# A Nanobody Against a Bacterial Plasmid Maintenance System Killer Protein

The surface covered by this nanobody was a largely helical face of a bacterial plasmid maintenance system killer protein. Charged and polar side chains lay among hydrophobic ones along the helices, and neighboring loops completed the site.

Target sequence: MIENFKDRRLKRLYERADRSKIQADLVDKVERILARLEQALVIEDMDLPGYRLHSLKGDLKGFWSVSISGNWRVIFRFENGKARDVEMIDYH

Starting nanobody sequence: EVQLLESGGGEVQPGGSLRLSCAASGFTFSTVAMSWYRQAPGKQREWVSVISRRGFIDYAESVKGRFTISRDNAKNTLYLQMSSLRAEDTAVYYCARTYLPSDSRRGRSWGQGTLVTVKP

Predicted structure:
């Protein structure tokens, strides 16, 4: 379940179906990731081919990352079946 | 009480089609993500597809392009249209609802399942 978004673009997409704030070539994959994240019970539910699930370090310690395309990621905290602080980032 | 009732299973030849339905009651259907899982004999239950409350959809790679999930919030019903069926699709198919925070339970709610058999 998704509890909150840190990213206003993702919040508008998820709550209002507003695709206009996300690049056209990314938005379909973002929607798929959000659908999977909404029903995830354990973090391993996000371990799908092409997602490249991994935990982040440093300033983003405590976050998980899944791939959208190129360097673009969806990042989130995950505990007890709940995703928090969901954000998309261009990560190098 | 949450109830999920799957139907539409049966026997089919390879390449055939079936449409599964899941009638839901005991919760506000339109506010939760719904999913399909399946369990083949001797295997663990595996995820098949999800549809979010907003209609965002994803599929397991093994069924992508062959299965279509949909929901009808007015009828509280989840669907799975299956086509180009293969022997490896033989399984009991389960409708699932994600847990709600107010439910205090930690699991998905499951239906009893409907058997799909694709003959060799």
């Amino acid at each position: 379940m998704i509890e909150n978004f840190k990213d206003r673009r993702l919040k508008r997409l998820y709550e209002r179906a507003d695709r206009s704030k996300i690049q056209a070539d990314l938005v379909d994959k973002v929607e798929r990731i959000l659908a999977r994240l909404e029903q995830a019970l354990v973090i391993e539910d996000m371990d799908l081919p092409g997602y490249r699930l991994h935990s982040l370090k440093g300033d983003l310690k405590g976050f998980w990352s899944v791939s959208i395309s190129g360097n673009w990621r969806v990042i989130f905290r995950f505990e007890n079946g709940k995703a928090r602080d969901v954000e998309m980032i261009d990560y190098h | 009480e949450v109830q999920l009732l799957e139907s539409g299973g049966g026997e089919v030849q390879p390449g055939g089609s079936l449409r599964l339905s899941c009638a839901a009651s005991g919760f506000t259907f339109s506010t939760v993500a719904m999913s399909w899982y399946r369990q083949a004999p001797g295997k663990q239950r595996e995820w098949v597809s999800v549809i979010s409350r907003r209609g965002f959809i994803d599929y397991a790679e093994s069924v992508k392009g062959r299965f279509t999930i949909s929901r009808d919030n007015a009828k509280n019903t989840l669907y799975l249209q299956m086509s180009s069926l293969r022997a490896e699709d033989t399984a009991v198919y389960y409708c699932a609802r994600t847990y709600l925070p107010s439910d205090s339970r930690r699991g998905r709610s499951w239906g009893q399942g409907t058997l799909v058999t694709v003959k060799p």

Every structure here was computed, and every binding outcome was a prediction from a modeled interface rather than a measurement. Numbering runs sequentially along each chain and follows no antibody scheme.

At the start, the binder's CDR2 loop laid F56 against target L13, Y14 and E31, while its CDR3 loop reached target M1, Q39, L41 and D45. Each variant was made from the best design so far, called the working design, and compared with it.

## CDR2 and CDR3 across the helical face

Variant F56H/T98Y/Y99Q was predicted to be strongly affinity-lowering. Binder F56 had covered the patch around target Y14, while T98 and Y99 in CDR3 had rested on target Q39 and L41, respectively. The variant could not be placed reliably on the target. Trading aromatic rings at 56 and 99 for more polar groups may have hurt, as may the added bulk at 98, but the effects could not be separated.

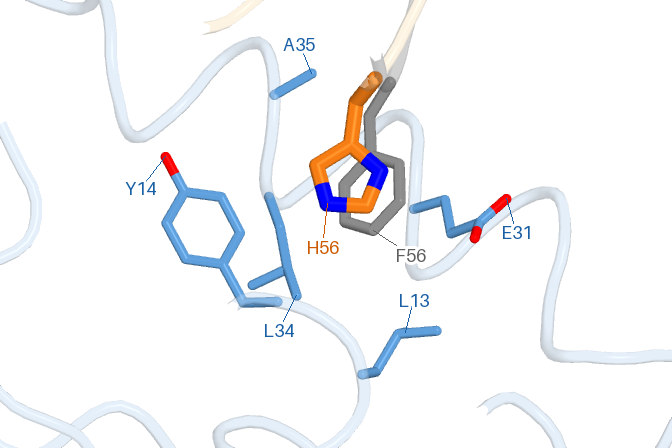
Binder swap F56H, with the old side chain in gray, the new one in orange, and target L13, Y14, E31, L34 and A35 in blue. The close-ups each come from a single predicted structure, whose polar contacts are dashed; a bond that most other predictions lack is treated as absent in the text.

Consider V50M, which was predicted to hurt binding badly. In CDR2, V50 had fitted against target A35 and Q39, and with methionine no dependable complex emerged. The longer side chain probably lacked room so close to the helix.

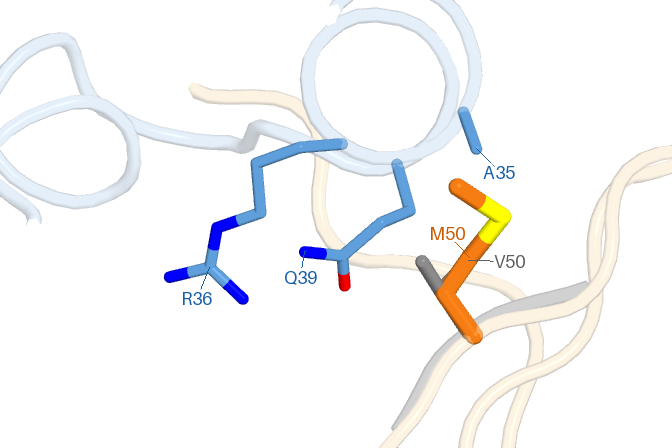
V50M overlaid on the earlier pose, beside target A35, R36 and Q39.

For R53A/R106K/G107L, predicted affinity was much weaker. Binder R53 had formed a backbone hydrogen bond with target E38, whereas R106 and G107 in CDR3 had only grazed target L41. The variant had no trustworthy binding orientation to show which swap mattered, and the starting sequence remained the working design.

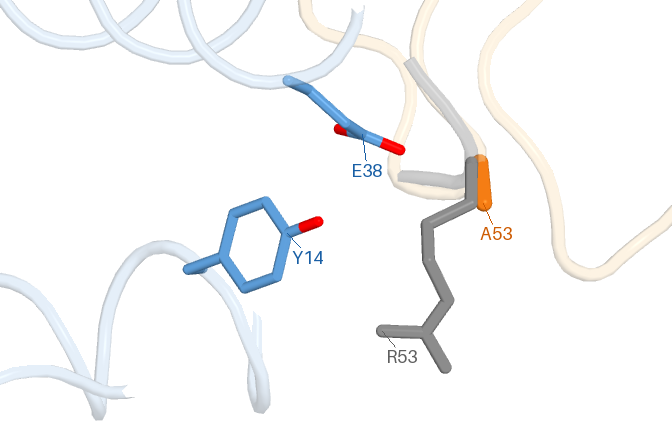
R53A overlaid on the earlier pose, with target Y14 and E38.

## CDR3 beside target Q39 and L41

The model suggested that T98V left affinity higher than before. Valine has nearly the shape of threonine, with a methyl in place of the hydroxyl, and it kept the contact with target Q39. Elsewhere in CDR3, R108 gained a hydrogen bond to target Q39, L100 replaced P101 against target M1, and Y99 left target L41. A nonpolar side chain of similar size may have seated the loop better. This variant became the working design.

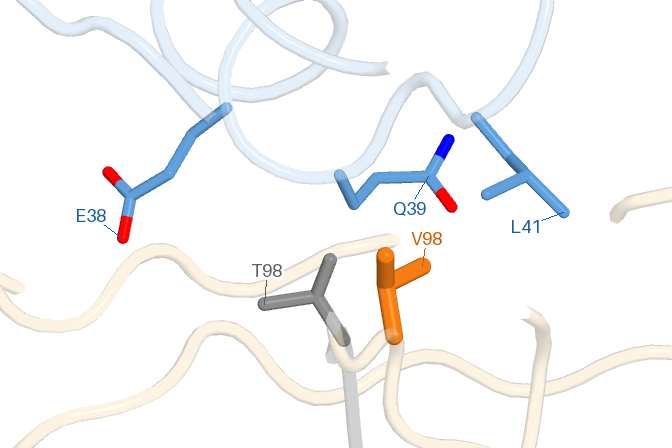
T98V beside target E38, Q39 and L41.

Variant G107I was computed to be sharply affinity-lowering. Binder G107 had made only glancing contact with target L41, and isoleucine gave no credible complex, so the contacts did not explain the loss. Glycine fits tight spaces and allows backbone angles that other residues resist, and CDR3 may have needed either property.

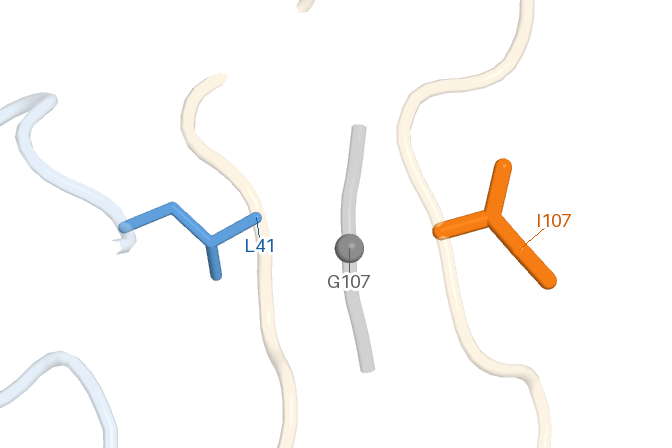
G107I overlaid on the earlier pose, near target L41.

Next came I57K/S104G/R106G, which was predicted to help binding. Binder position 57 skimmed target R32 and A35 both before and after, and position 104 had no lasting contact in either form. Binder R106 had leaned on target N80, whereas G106 merely brushed target L41; binder V98 also gained contact with target M1. The glycines may have let CDR3 settle, although no single swap could be credited. All three entered the working design.

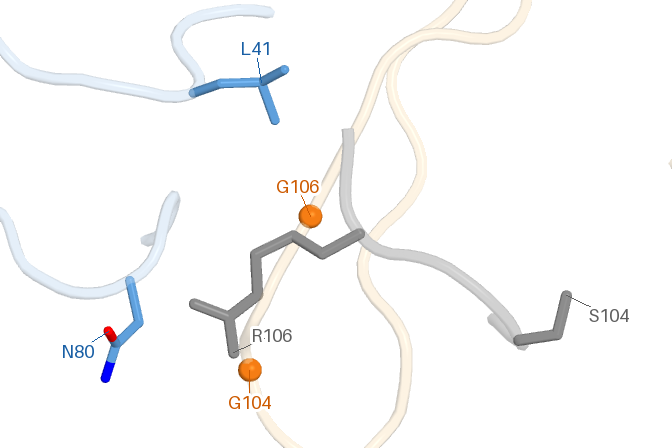
R106G and S104G, with target L41 and N80.

## CDR1 and CDR2 along the helices

With A33R, predicted affinity weakened greatly. In the working design, A33 of CDR1 lay against target E38 and formed a backbone hydrogen bond with it. Arginine could in principle pair with that glutamate, but no reliable complex was found. A space suited to a methyl group was probably too small for it, whatever the charge.

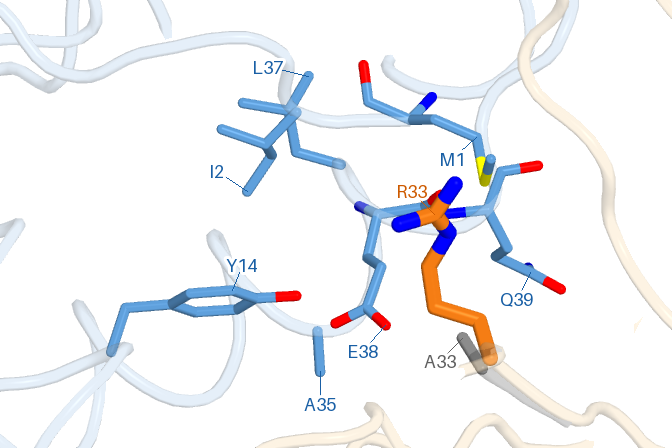
A33R overlaid on the earlier pose, among target residues including A35, E38 and Q39.

Modeling put the affinity of S35L/R54I/D58W far below that of the working design. Binder S35 had hydrogen-bonded to target Q39, and binder R54 to the backbone of target Y14. Binder D58 had formed a salt bridge with target R32 and a hydrogen bond with target Y51. The variant's placement was uncertain, plausibly because hydrophobic groups had replaced all of these polar side chains at once.

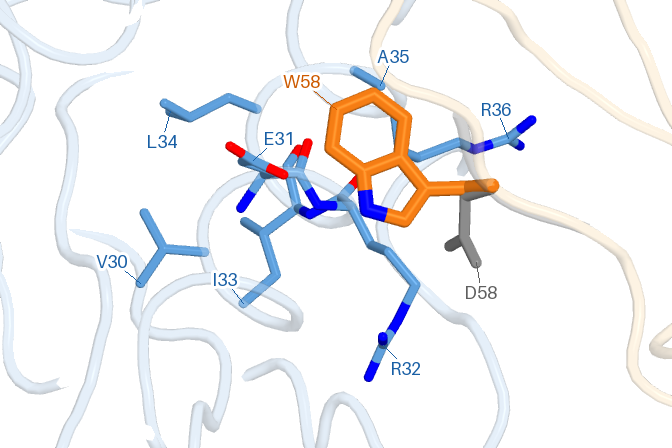
D58W overlaid on the earlier pose, along target V30 through R36.

Variant F56H/D58N was predicted to be severely affinity-lowering. Histidine offered a smaller, more polar ring to target L13, Y14 and E31, and asparagine lacked the charge that binder D58 had paired with target R32. No convincing complex resulted. Roughly preserving shape was apparently not enough, though either swap could have been responsible.

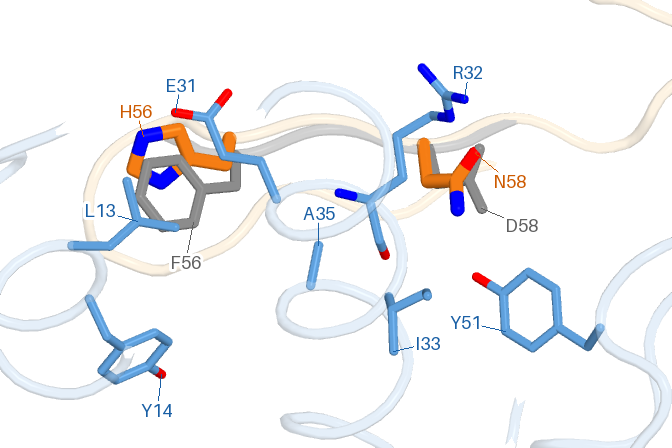
F56H and D58N overlaid on the earlier pose, with target residues including L13, Y14, R32 and Y51.

Take S35Q/R54T, which helped binding in the model. Binder Q35 rested against target Q39, to which serine had hydrogen-bonded. Binder T54 kept the hydrogen bond to the backbone of target Y14 and lay against that residue instead of target E15.

Their neighbors adjusted as well. Framework W47 left target L48 and both touched and hydrogen-bonded to target Q39, binder S52 shifted from target A35 to E38, and binder A33 lost its backbone hydrogen bond. A better fit around target Q39 may explain the gain, but neither swap was tested alone. Both were carried into the working design.

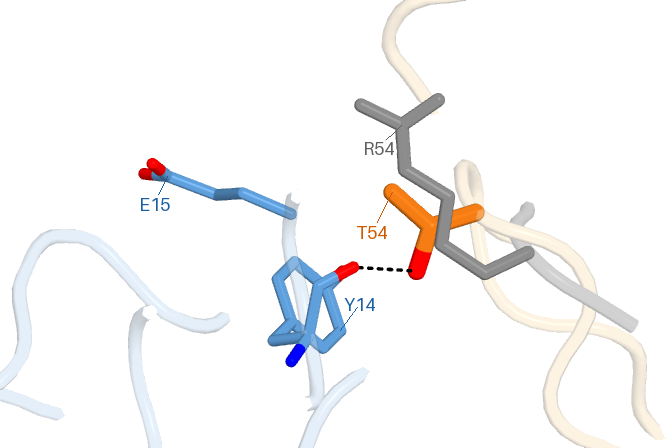
R54T beside target Y14 and E15.

## The patches around target Y14 and L41

For F56I, computed affinity fell steeply. Binder F56 by then touched target L34 as well as L13, Y14 and E31, and the isoleucine variant found no well-defined position. Since isoleucine is also hydrophobic, the patch seemed to require the reach and flat face of the ring.

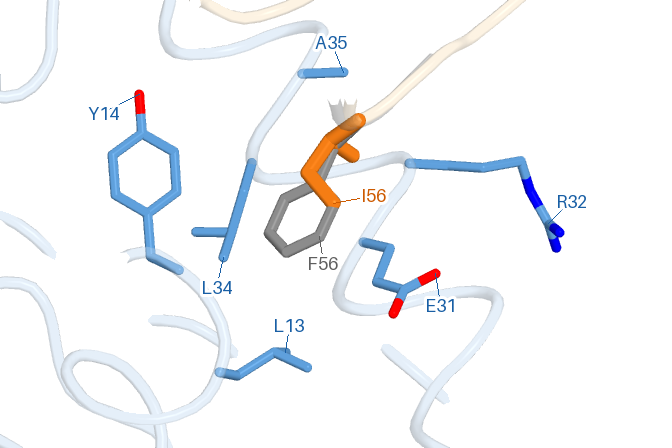
F56I overlaid on the earlier pose, facing target residues including L13, Y14, E31 and L34.

The model suggested that F56V/G106Y left affinity much lower than before. Valine removed the ring from the same patch, while tyrosine added bulk where binder G106 had scarcely reached target L41. The bound arrangement was unresolved. Given the isoleucine result, the swap at 56 may have been enough, so little could be concluded about 106.

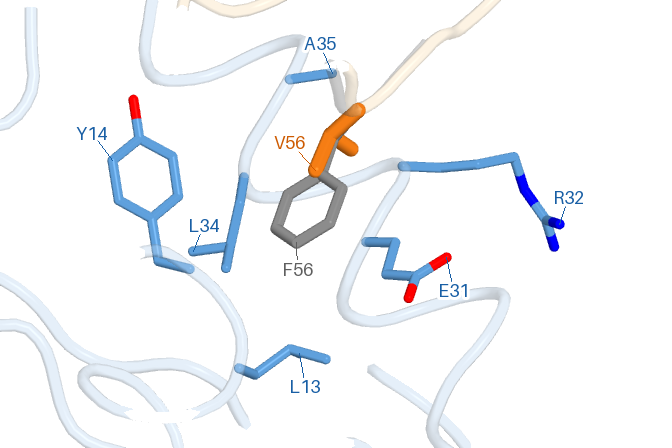
F56V overlaid on the earlier pose, with target residues including L13, Y14, E31 and L34.

Variant G107W was modeled as strongly affinity-lowering. Although binder G107 lay just within reach of target L41, a large hydrophobic ring there yielded no dependable complex. As with isoleucine, crowding or a distorted loop was a plausible cause.

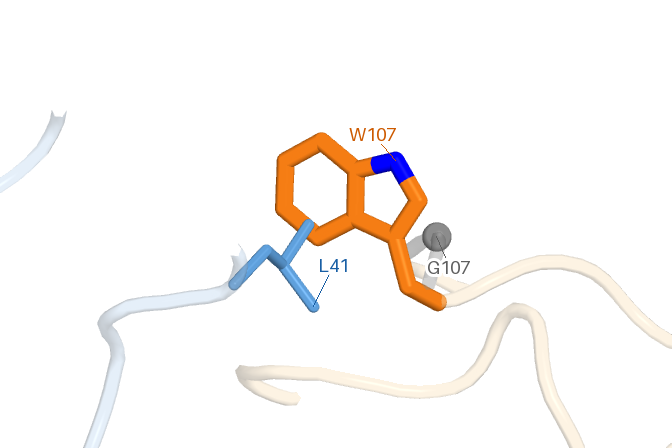
G107W overlaid on the earlier pose, near target L41.

Consider P101S/G107V, which was expected to hurt binding greatly. Binder P101 had no persistent target contact, and G107 only a marginal one with target L41, yet the variant could not be positioned with confidence. This again suggested a need for glycine, although losing the rigid proline could also have altered CDR3.

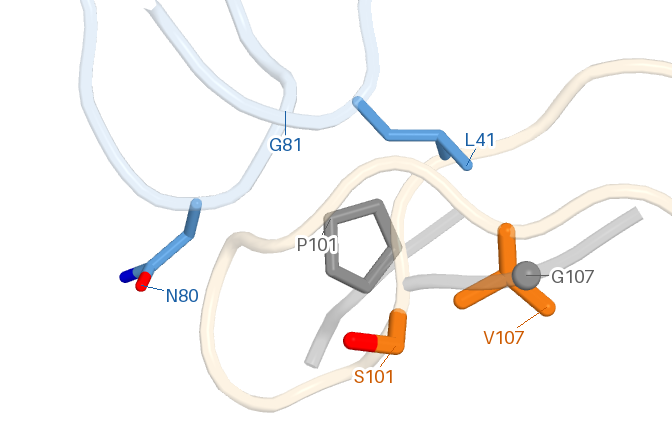
P101S and G107V overlaid on the earlier pose, with target L41, N80 and G81.

## Around target R36, E38 and Q39

With R53L/D58M, predicted affinity was far weaker. In the working design, binder R53 lay on target Y14 and formed a salt bridge with target E38, while binder D58 touched target R32 and formed a salt bridge with target R36. The variant was modeled in a different orientation. There, binder L53 met target E15 through side-by-side contact and a hydrogen bond between backbones, and binder M58 lay against target Y14, E31, L34 and A35. The lost charge pairs had probably helped hold the nanobody in register.

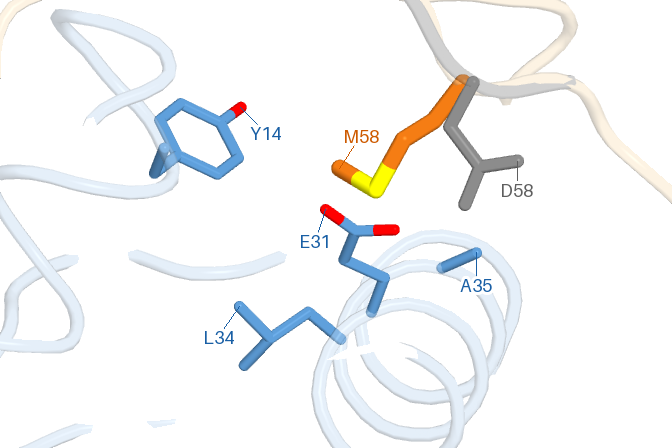
D58M with the old binder overlaid on the new pose, beside target Y14, E31, L34 and A35.

Modeling placed the affinity of V98T/G107A far below that of the working design. Threonine restored a hydroxyl where binder V98 had contacted target Q39 and L41, and alanine added a methyl near target L41. No reliable complex emerged. Because the first swap reversed an earlier gain, the result did not establish that alanine alone was harmful.

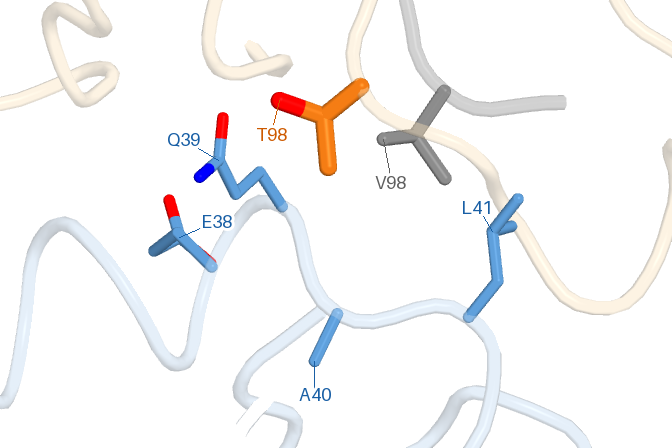
V98T overlaid on the earlier pose, with target E38, Q39, A40 and L41.

Variant R53F was predicted to be heavily affinity-lowering. Phenylalanine might have lain against target Y14 as arginine did, but it could not form the salt bridge with target E38, and its complex was poorly defined. Positive charge therefore seemed to matter at this binder position.

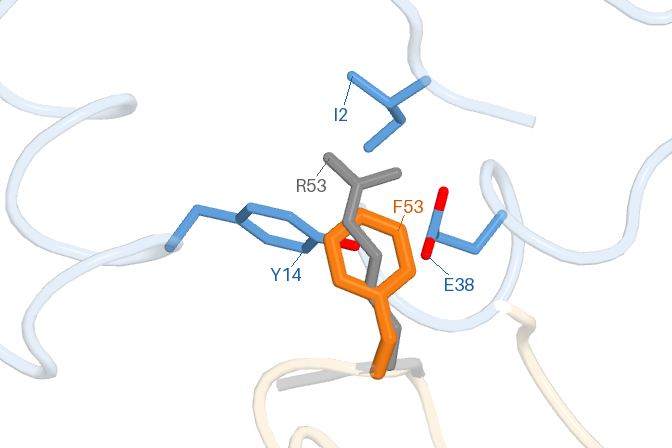
R53F overlaid on the earlier pose, with target I2, Y14 and E38.

## The whole interface

The best design carried S35Q/R54T/I57K/T98V/S104G/R106G. It was predicted to bind far better than the starting nanobody, and its interface was modeled with confidence.

Final nanobody sequence: EVQLLESGGGEVQPGGSLRLSCAASGFTFSTVAMQWYRQAPGKQREWVSVISRTGFKDYAESVKGRFTISRDNAKNTLYLQMSSLRAEDTAVYYCARVYLPSDGRGGRSWGQGTLVTVKP

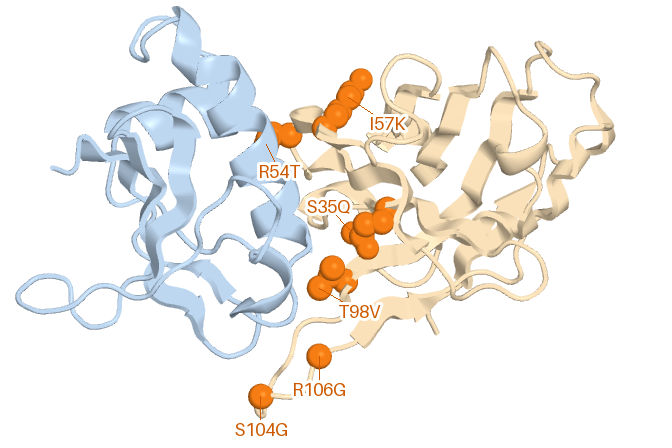
The final complex, with the target in pale blue, the binder in pale orange, and side chains that differ from the start as orange spheres.

The predictions favored a CDR2 that matched the mixed chemistry of the helices: phenylalanine at 56 over target L13, Y14, E31 and L34, a positive R53 opposite target E38, and a negative D58 near target R32 and R36. The case for D58 rested only on combined swaps. Around target Q39 and L41, they favored a compact, nonpolar V98, with binder W47 and R108 supplying hydrogen bonds to Q39. The binder's polar Q35 and T54 were favored as a pair.

The changes to avoid, by the same predictions, were larger side chains at binder A33 and V50, replacement of the F56 ring, and hydrophobic residues in place of the charges at 53 and 58. They also favored keeping glycine at binder position 107: it hardly met the target, yet every variant that replaced it was predicted to bind far more weakly.